Engineer: The target is a PIN domain-containing protein from Gammaproteobacteria: MISIDTNILVRVLTGDDKEQAAKAKRLFLDEHIYITKTVVLETEWVLRYAYAFSAAAIAGAFVKLLGQQNVTVEDTLHVAEATKLLQKGLDFADALHLICSQNHTFVTLDKKLKTKADNAGLETVRLL

The starting nanobody, numbered sequentially along its chain, is: EVQLVESGGGLVQAGGSLRLSCVASGITLSNDTVAWYRQPPGNERDWVATILDGGTASADSVKGRFTVSRDNAKNTLYLQMNSLEPEDTATYYCWDIDNDIWGQGTLVTVSS

The two are predicted to dock like this:
Amino acid sequence: MISIDTNILVRVLTGDDKEQAAKAKRLFLDEHIYITKTVVLETEWVLRYAYAFSAAAIAGAFVKLLGQQNVTVEDTLHVAEATKLLQKGLDFADALHLICSQNHTFVTLDKKLKTKADNAGLETVRLL
Amino acid sequence: EVQLVESGGGLVQAGGSLRLSCVASGITLSNDTVAWYRQPPGNERDWVATILDGGTASADSVKGRFTVSRDNAKNTLYLQMNSLEPEDTATYYCWDIDNDIWGQGTLVTVSS
């Protein structure tokens, strides 16, 4: 099992550099891949900021990634739930923070985050 | 047998339009990440556009002029090319990234 960085993941998800994407795809074909949740988090930002992909497109890519038999994602269930929240309009970073904190009260100064979390049925969020 | 087959290339005047097709057999494209590439005469293959489930991205050189779409019922990817320029002259390829399969290409020639 090997762990990959954000650049490898972005290359295989976008195919925007022929040589790097081919090398990255070969790695996905030949190996069992481990992906940290921080690489997933960074990948979401890159796809949204640098490529202007919609939340729906990014969520679709992550659902497909999570479903691959040769891919293991750190905290898979948390990442999957954060991906569902992304589709519901939460920022992915916020969603991941909230899901990873669901056994605790999550305290925030962000009124919009509190409102979005309440609307998504997350009852462990408190506005300070 | 797993194949991607591009079609729809040809000769067109500058300012014209073409629609390219990439038809898959032996695999299903509906959830796959698929890219269009082009190879200008005597040059390397350059990225044109990528379609994910739910969205697309394009190279800056074609943004606003080229649109990628997918028809899942026909197992076909499309590249709509508008406002064609002589610099768009190339062989166009589709690449299913998930399956690592390329088509044979279709030639587009844009005359001035």
């Amino acid at each position: 099992m090997i762990s990959i960085d954000t650049n490898i993941l972005v290359r295989v998800l976008t195919g925007d550099d022929k040589e790097q994407a081919a090398k990255a795809k070969r790695l996905f074909l030949d190996e069992h891949i481990y992906i940290t949740k921080t690489v997933v988090l960074e990948t979401e930002w890159v796809l949204r900021y640098a490529y202007a992909f919609s939340a729906a497109a990014i969520a679709g890519a992550f659902v497909k990634l999570l479903g691959q038999q040769n891919v293991t994602v750190e905290d898979t269930l948390h990442v999957a739930e954060a991906t569902k929240l992304l589709q519901k309009g939460l920022d992915f970073a916020d969603a991941l923070h909230l899901i990873c904190s669901q056994n605790h009260t999550f305290v925030t100064l962000d009124k919009k985050l509190k409102t979005k979390a309440d609307n998504a049925g997350l009852e462990t969020v408190r506005l300070l | 047998e797993v194949q991607l087959v591009e079609s729809g290339g040809g000769l067109v005047q500058a300012g014209g339009s073409l629609r390219l097709s990439c038809v898959a057999s032996g695999i299903t494209l509906s959830n796959d990440t698929v890219a269009w590439y082009r190879q200008p005469p005597g040059n390397e293959r350059d990225w044109v556009a990528t379609i994910l489930d739910g969205g697309t991205a394009s190279a800056d050189s074609v943004k606003g002029r080229f649109t990628v779409s997918r028809d899942n019922a026909k197992n076909t990817l499309y590249l709509q090319m508008n406002s064609l320029e002589p610099e768009d002259t190339a062989t166009y390829y589709c690449w299913d990234i998930d399956n690592d399969i390329w088509g044979q290409g279709t030639l587009v020639t844009v005359s001035s």

Analyst: All structures and binding outcomes here are computer predictions, not measurements.

Engineer: What does p.Leu52Asn do in the binder's CDR2?

Analyst: This variant is predicted to bind worse. Leu52 rests against target Phe53 and Ala57, whereas asparagine leaves the binder without a reliable pose. Losing that nonpolar contact may be the cost in this setting.

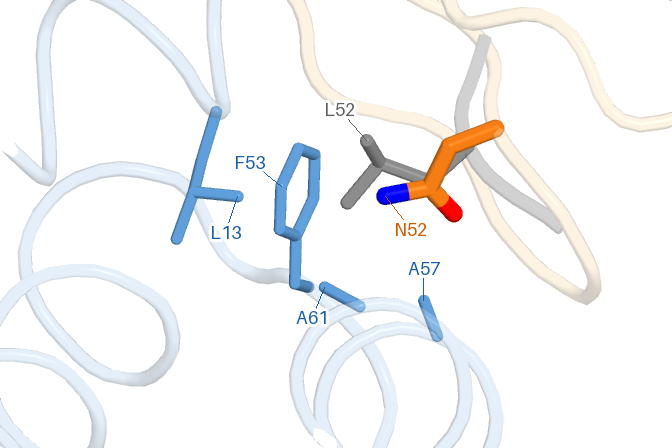
The p.Leu52Asn edit beside target Leu13, Phe53, Ala57 and Ala61, with the old side chain gray, the new one orange and target residues blue. In every panel, a dashed line is a polar contact in that particular model; the text counts only contacts that most of the models share.

Engineer: And next door, p.Asp53Phe?

Analyst: Predicted binding is greatly improved, making this the current lead. The aspartate only grazes the target, but phenylalanine lies across its helical Ala57, Gly60, Ala61 and Lys64. Small residues probably leave a shallow surface that suits a flat ring. Binder Leu52 also gains contact with target Ala61.

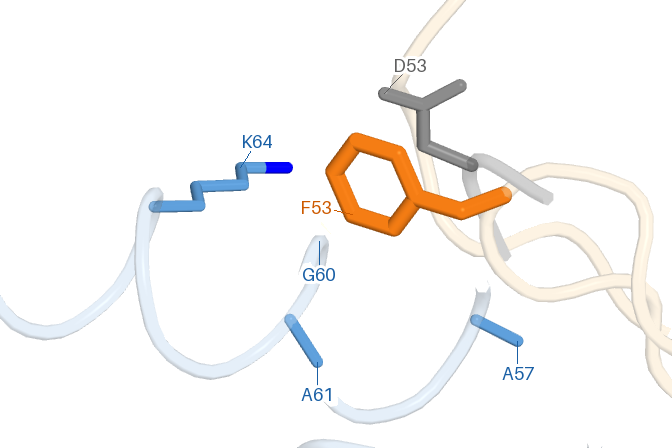
The p.Asp53Phe edit with target Ala57, Gly60, Ala61 and Lys64.

Engineer: What about p.Leu52Asn with that phenylalanine in place?

Analyst: It is predicted to bind much more weakly than the current lead. Leucine sits against target Phe53 and Ala61, while asparagine merely brushes them, apparently gaining nothing to offset the lost packing.

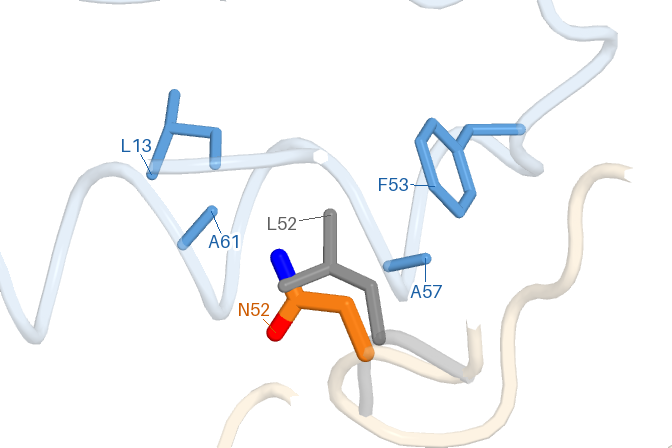
The p.Leu52Asn edit near target Leu13, Phe53, Ala57 and Ala61.

Engineer: How does p.Phe53Gly fare?

Analyst: It is expected to be a weaker binder. Glycine has no side chain to cover the target helix from Ala57 to Lys64 and makes only faint contact, which supports the ring's importance.

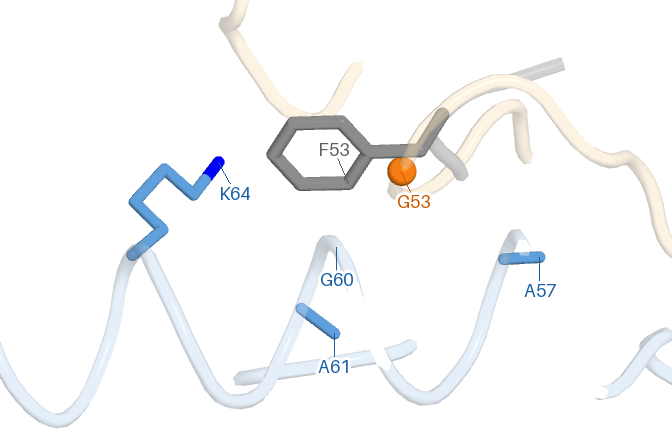
The p.Phe53Gly edit with target Ala57, Gly60, Ala61 and Lys64.

Engineer: What happens with p.Leu52Phe?

Analyst: Predicted binding is sharply reduced. Leucine's fit against target Phe53 and Ala61 gives way to an uncertain pose. Both side chains are hydrophobic, so the ring may be too bulky for this space.

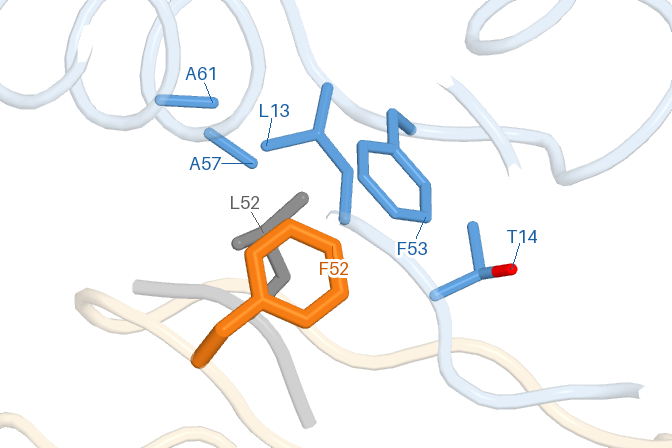
The p.Leu52Phe edit among target Leu13, Thr14, Phe53, Ala57 and Ala61.

Engineer: Over in CDR3, what about p.Ile97Thr?

Analyst: That is predicted to bind worse. Isoleucine covers Gly15 in a target loop, which the smaller, more polar threonine hardly reaches. Binder Asp98 also trades its backbone hydrogen bond to target Lys25 for a salt bridge, so the loss may have several causes.

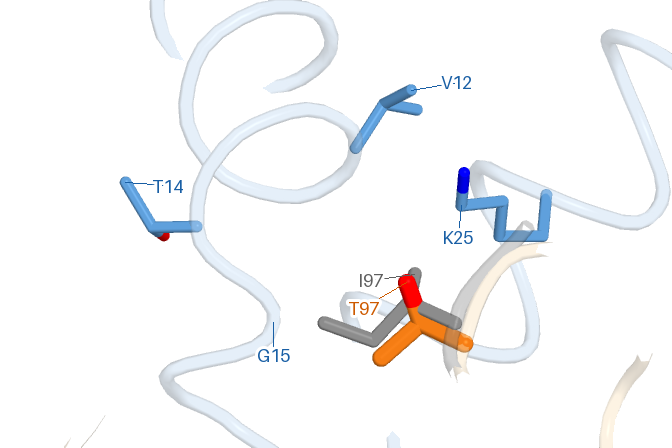
The p.Ile97Thr edit with target Val12, Thr14, Gly15 and Lys25.

Engineer: And p.Thr33Val in CDR1?

Analyst: It is predicted to bind more tightly and becomes the current lead, keeping binder Phe53. Threonine only skims target Leu13, whereas valine nestles against it. Replacing a hydroxyl with a methyl preserves the shape and probably suits that hydrophobic neighbour better.

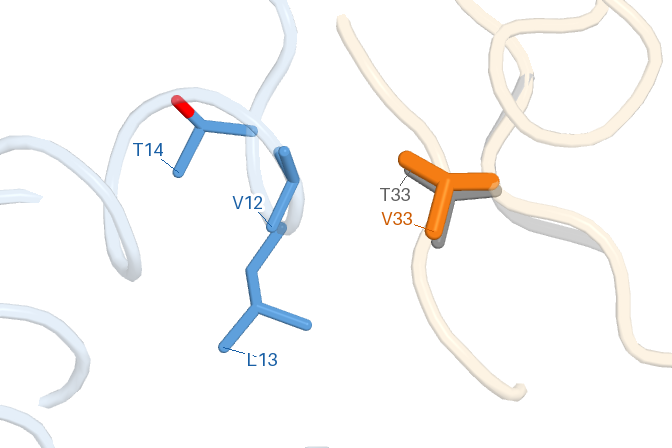
The p.Thr33Val edit beside target Val12, Leu13 and Thr14.

Engineer: What comes of p.Ile97Gln?

Analyst: The variant is expected to be a much weaker binder. Isoleucine's contact with target Gly15 is replaced by no dependable arrangement. Together with the threonine result, this suggests the spot prefers a nonpolar side chain.

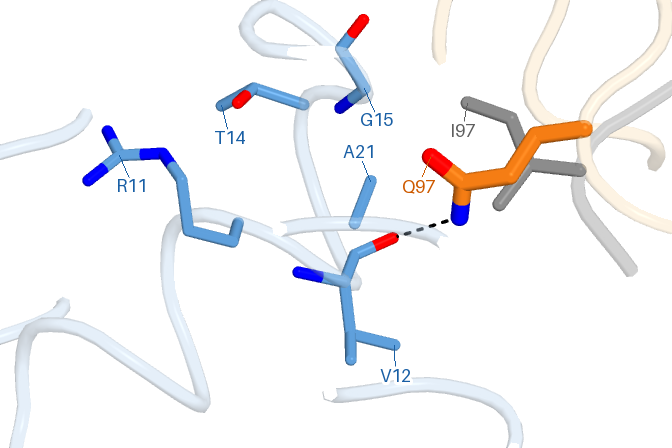
The p.Ile97Gln edit near target Arg11, Val12, Thr14, Gly15 and Ala21.

Engineer: Back in CDR2, how about p.Gly55Val?

Analyst: Predicted binding is heavily reduced. Glycine makes only glancing contact with target Phe53 and Ala57, yet with valine the pose becomes unreliable. The loop may need glycine's backbone freedom or lack room for a side chain.

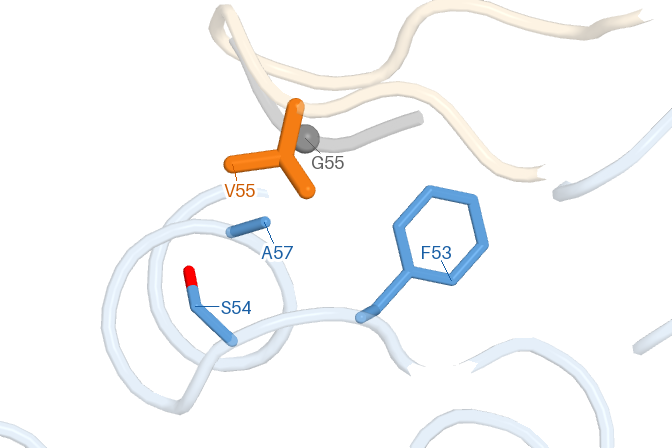
The p.Gly55Val edit with target Phe53, Ser54 and Ala57.

Engineer: What if p.Thr50Asp and p.Leu52Val come together in CDR2?

Analyst: The pair is predicted to bind far worse. Binder Thr50 touches target Thr14 and hydrogen-bonds to its backbone, while Leu52 meets target Phe53 and Ala61. The variant has no trustworthy pose. Burying a charge or shortening the leucine could each hurt, but their effects cannot be separated.

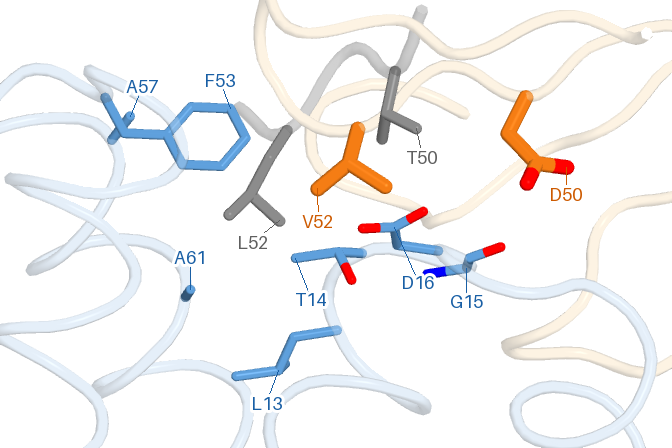
The p.Thr50Asp and p.Leu52Val edits with target Leu13, Thr14, Gly15, Asp16, Phe53, Ala57 and Ala61.

Engineer: What does p.Phe53Val give?

Analyst: It is predicted to bind much more weakly. Where the ring spans the target helix, valine just grazes Ala56 and Ala57, and binder Leu52 loses contact with target Ala61. Hydrophobicity alone seems insufficient without breadth and reach.

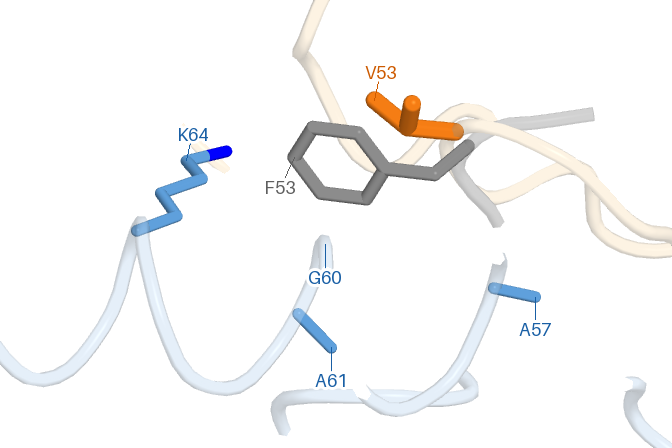
The p.Phe53Val edit with target Ala57, Gly60, Ala61 and Lys64.

Engineer: And p.Gly55Ile?

Analyst: This is expected to be a far weaker binder. Glycine's light touch on target Phe53 and Ala57 gives way to an unsettled pose. Like valine, isoleucine branches close to the backbone and may strain or crowd the loop.

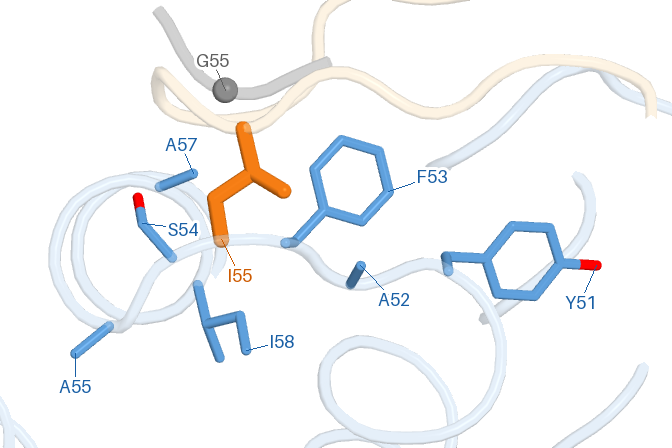
The p.Gly55Ile variant laid onto the earlier design's pose, with target residues Tyr51 through Ile58 drawn around it.

Engineer: How does p.Trp95Leu in CDR3 turn out?

Analyst: Predicted binding is greatly reduced. Tryptophan leans on the target helix at Lys18 and Ala21, while leucine keeps no lasting contact. The broad ring probably bridges a gap that leucine cannot.

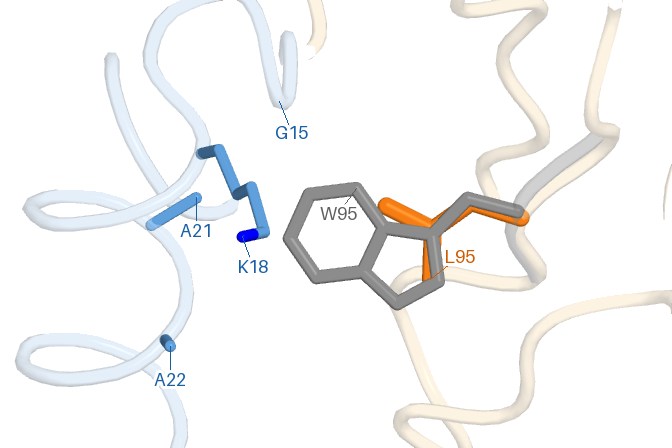
The p.Trp95Leu edit near target Gly15, Lys18, Ala21 and Ala22.

Engineer: What about p.Asp98Tyr, in the same loop?

Analyst: It is predicted to bind far worse. Asp98 forms a salt bridge with target Lys64 and a backbone hydrogen bond to target Lys25. With tyrosine the binder's placement is uncertain, plausibly because a bulky neutral ring replaces a charge suited to those lysines.

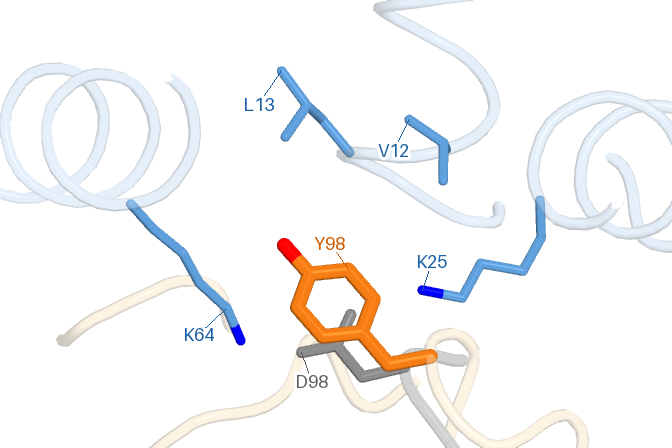
The p.Asp98Tyr edit with target Val12, Leu13, Lys25 and Lys64.

Engineer: And p.Leu52Asn combined with p.Asp100Tyr in CDR3?

Analyst: This variant is predicted to bind better and becomes the current lead, carrying both edits forward. Leu52 lies against target Phe53 and Ala61; Asn52 keeps the former contact and hydrogen-bonds to the backbone of target Leu13. Asp100 has no persistent contact, but Tyr100 rests on target Ala22. Binder Val33 also gains contact with target Thr14, while binder Ala57 loses touch with target Phe53.

Neither edit can take the credit alone. Asparagine lowers predicted binding in both earlier settings, but those lack Val33 as well as Tyr100, and the tyrosine never appears by itself.

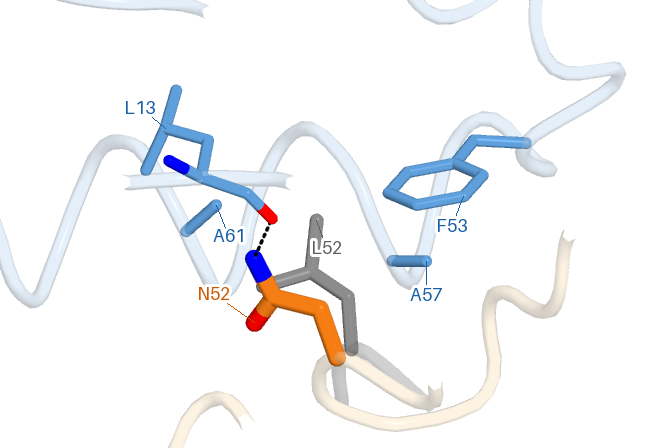
The p.Leu52Asn edit with target Leu13, Phe53, Ala57 and Ala61.

Engineer: On that background, what does p.Gly55Tyr do?

Analyst: It is predicted to bind much more weakly. Glycine scarcely meets target Phe53 and Ala57, and tyrosine yields no convincing pose. Branched and aromatic replacements fare alike, pointing to limited space or loop geometry, though the contacts cannot say which.

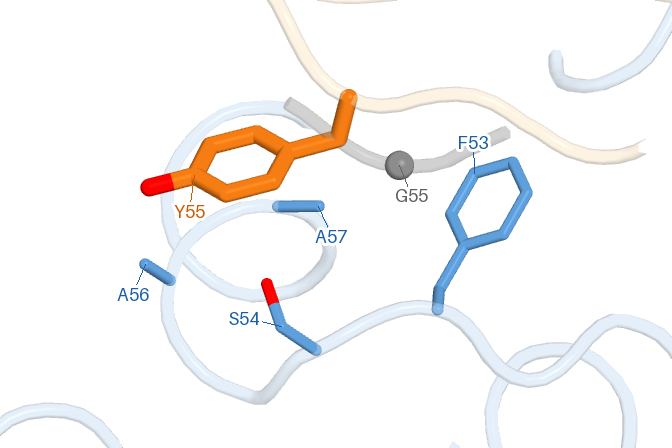
The p.Gly55Tyr edit near target Phe53, Ser54, Ala56 and Ala57.

Engineer: And p.Ala57Pro in the binder's CDR2?

Analyst: Predicted binding is sharply reduced. The alanine sits against target Tyr51, whereas proline leaves the pose in doubt. Proline restricts the backbone and removes its amide hydrogen, which may distort this stretch.

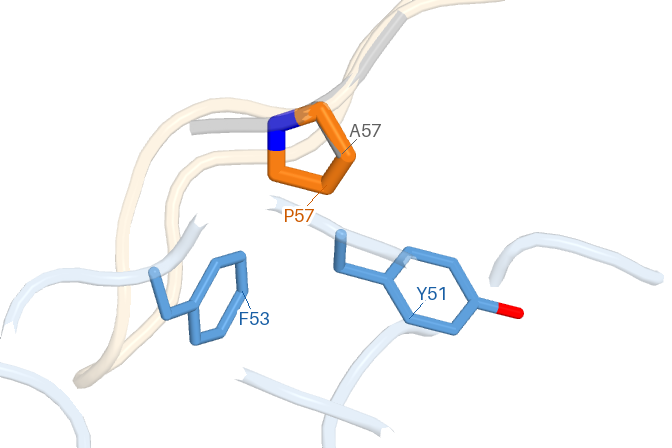
The p.Ala57Pro variant laid onto the earlier design's pose, beside target Tyr51 and Phe53.

Engineer: Which design is best overall?

Analyst: The one carrying p.Thr33Val, p.Leu52Asn, p.Asp53Phe and p.Asp100Tyr. It is predicted to bind far better than the start, with a confidently modelled interface.

Its sequence is: EVQLVESGGGLVQAGGSLRLSCVASGITLSNDVVAWYRQPPGNERDWVATINFGGTASADSVKGRFTVSRDNAKNTLYLQMNSLEPEDTATYYCWDIDNYIWGQGTLVTVSS

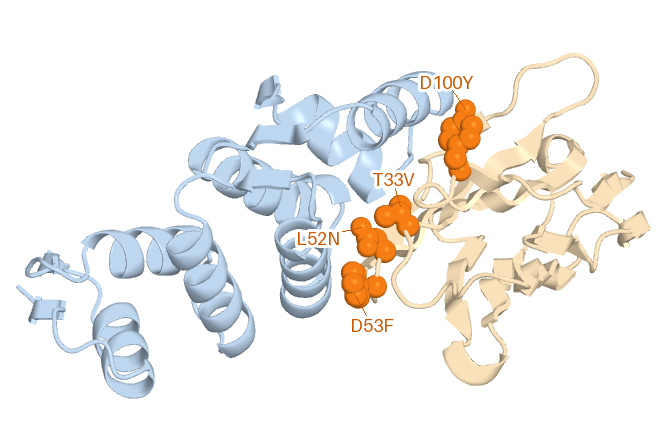
The whole final complex, with the target pale blue, the binder pale orange and side chains that differ from the start as orange spheres.

Engineer: So what does this target want from a binder?

Analyst: The predictions favor broad rings over its helices: binder Phe53 across target Ala57, Gly60, Ala61 and Lys64, and binder Trp95 against target Lys18, Ala21 and Ala22. They also favor nonpolar Val33 beside target Leu13, nonpolar Ile97 over target Gly15, and acidic Asp98 near target Lys25 and Lys64. Binder position 52 depends on context, with asparagine preferred to leucine only in the design that also has Val33 and Tyr100.

Other modelled contacts are not tested individually. Binder Tyr37 hydrogen-bonds to the target backbone at Gly15, Asp17 and Lys18, and binder Thr50 does so at Thr14. Binder Asn31 uses its backbone to bond to target Lys64. In the framework, Arg45 and Trp102 meet target Lys18, and Trp47 meets target Asp16.

On the binder, the predictions argue against shrinking the rings at 53 and 95, polar side chains at 97, replacing the charge at 98 with tyrosine, phenylalanine at 52, pairing Asp50 with Val52, proline at 57, and bulky replacements for Gly55.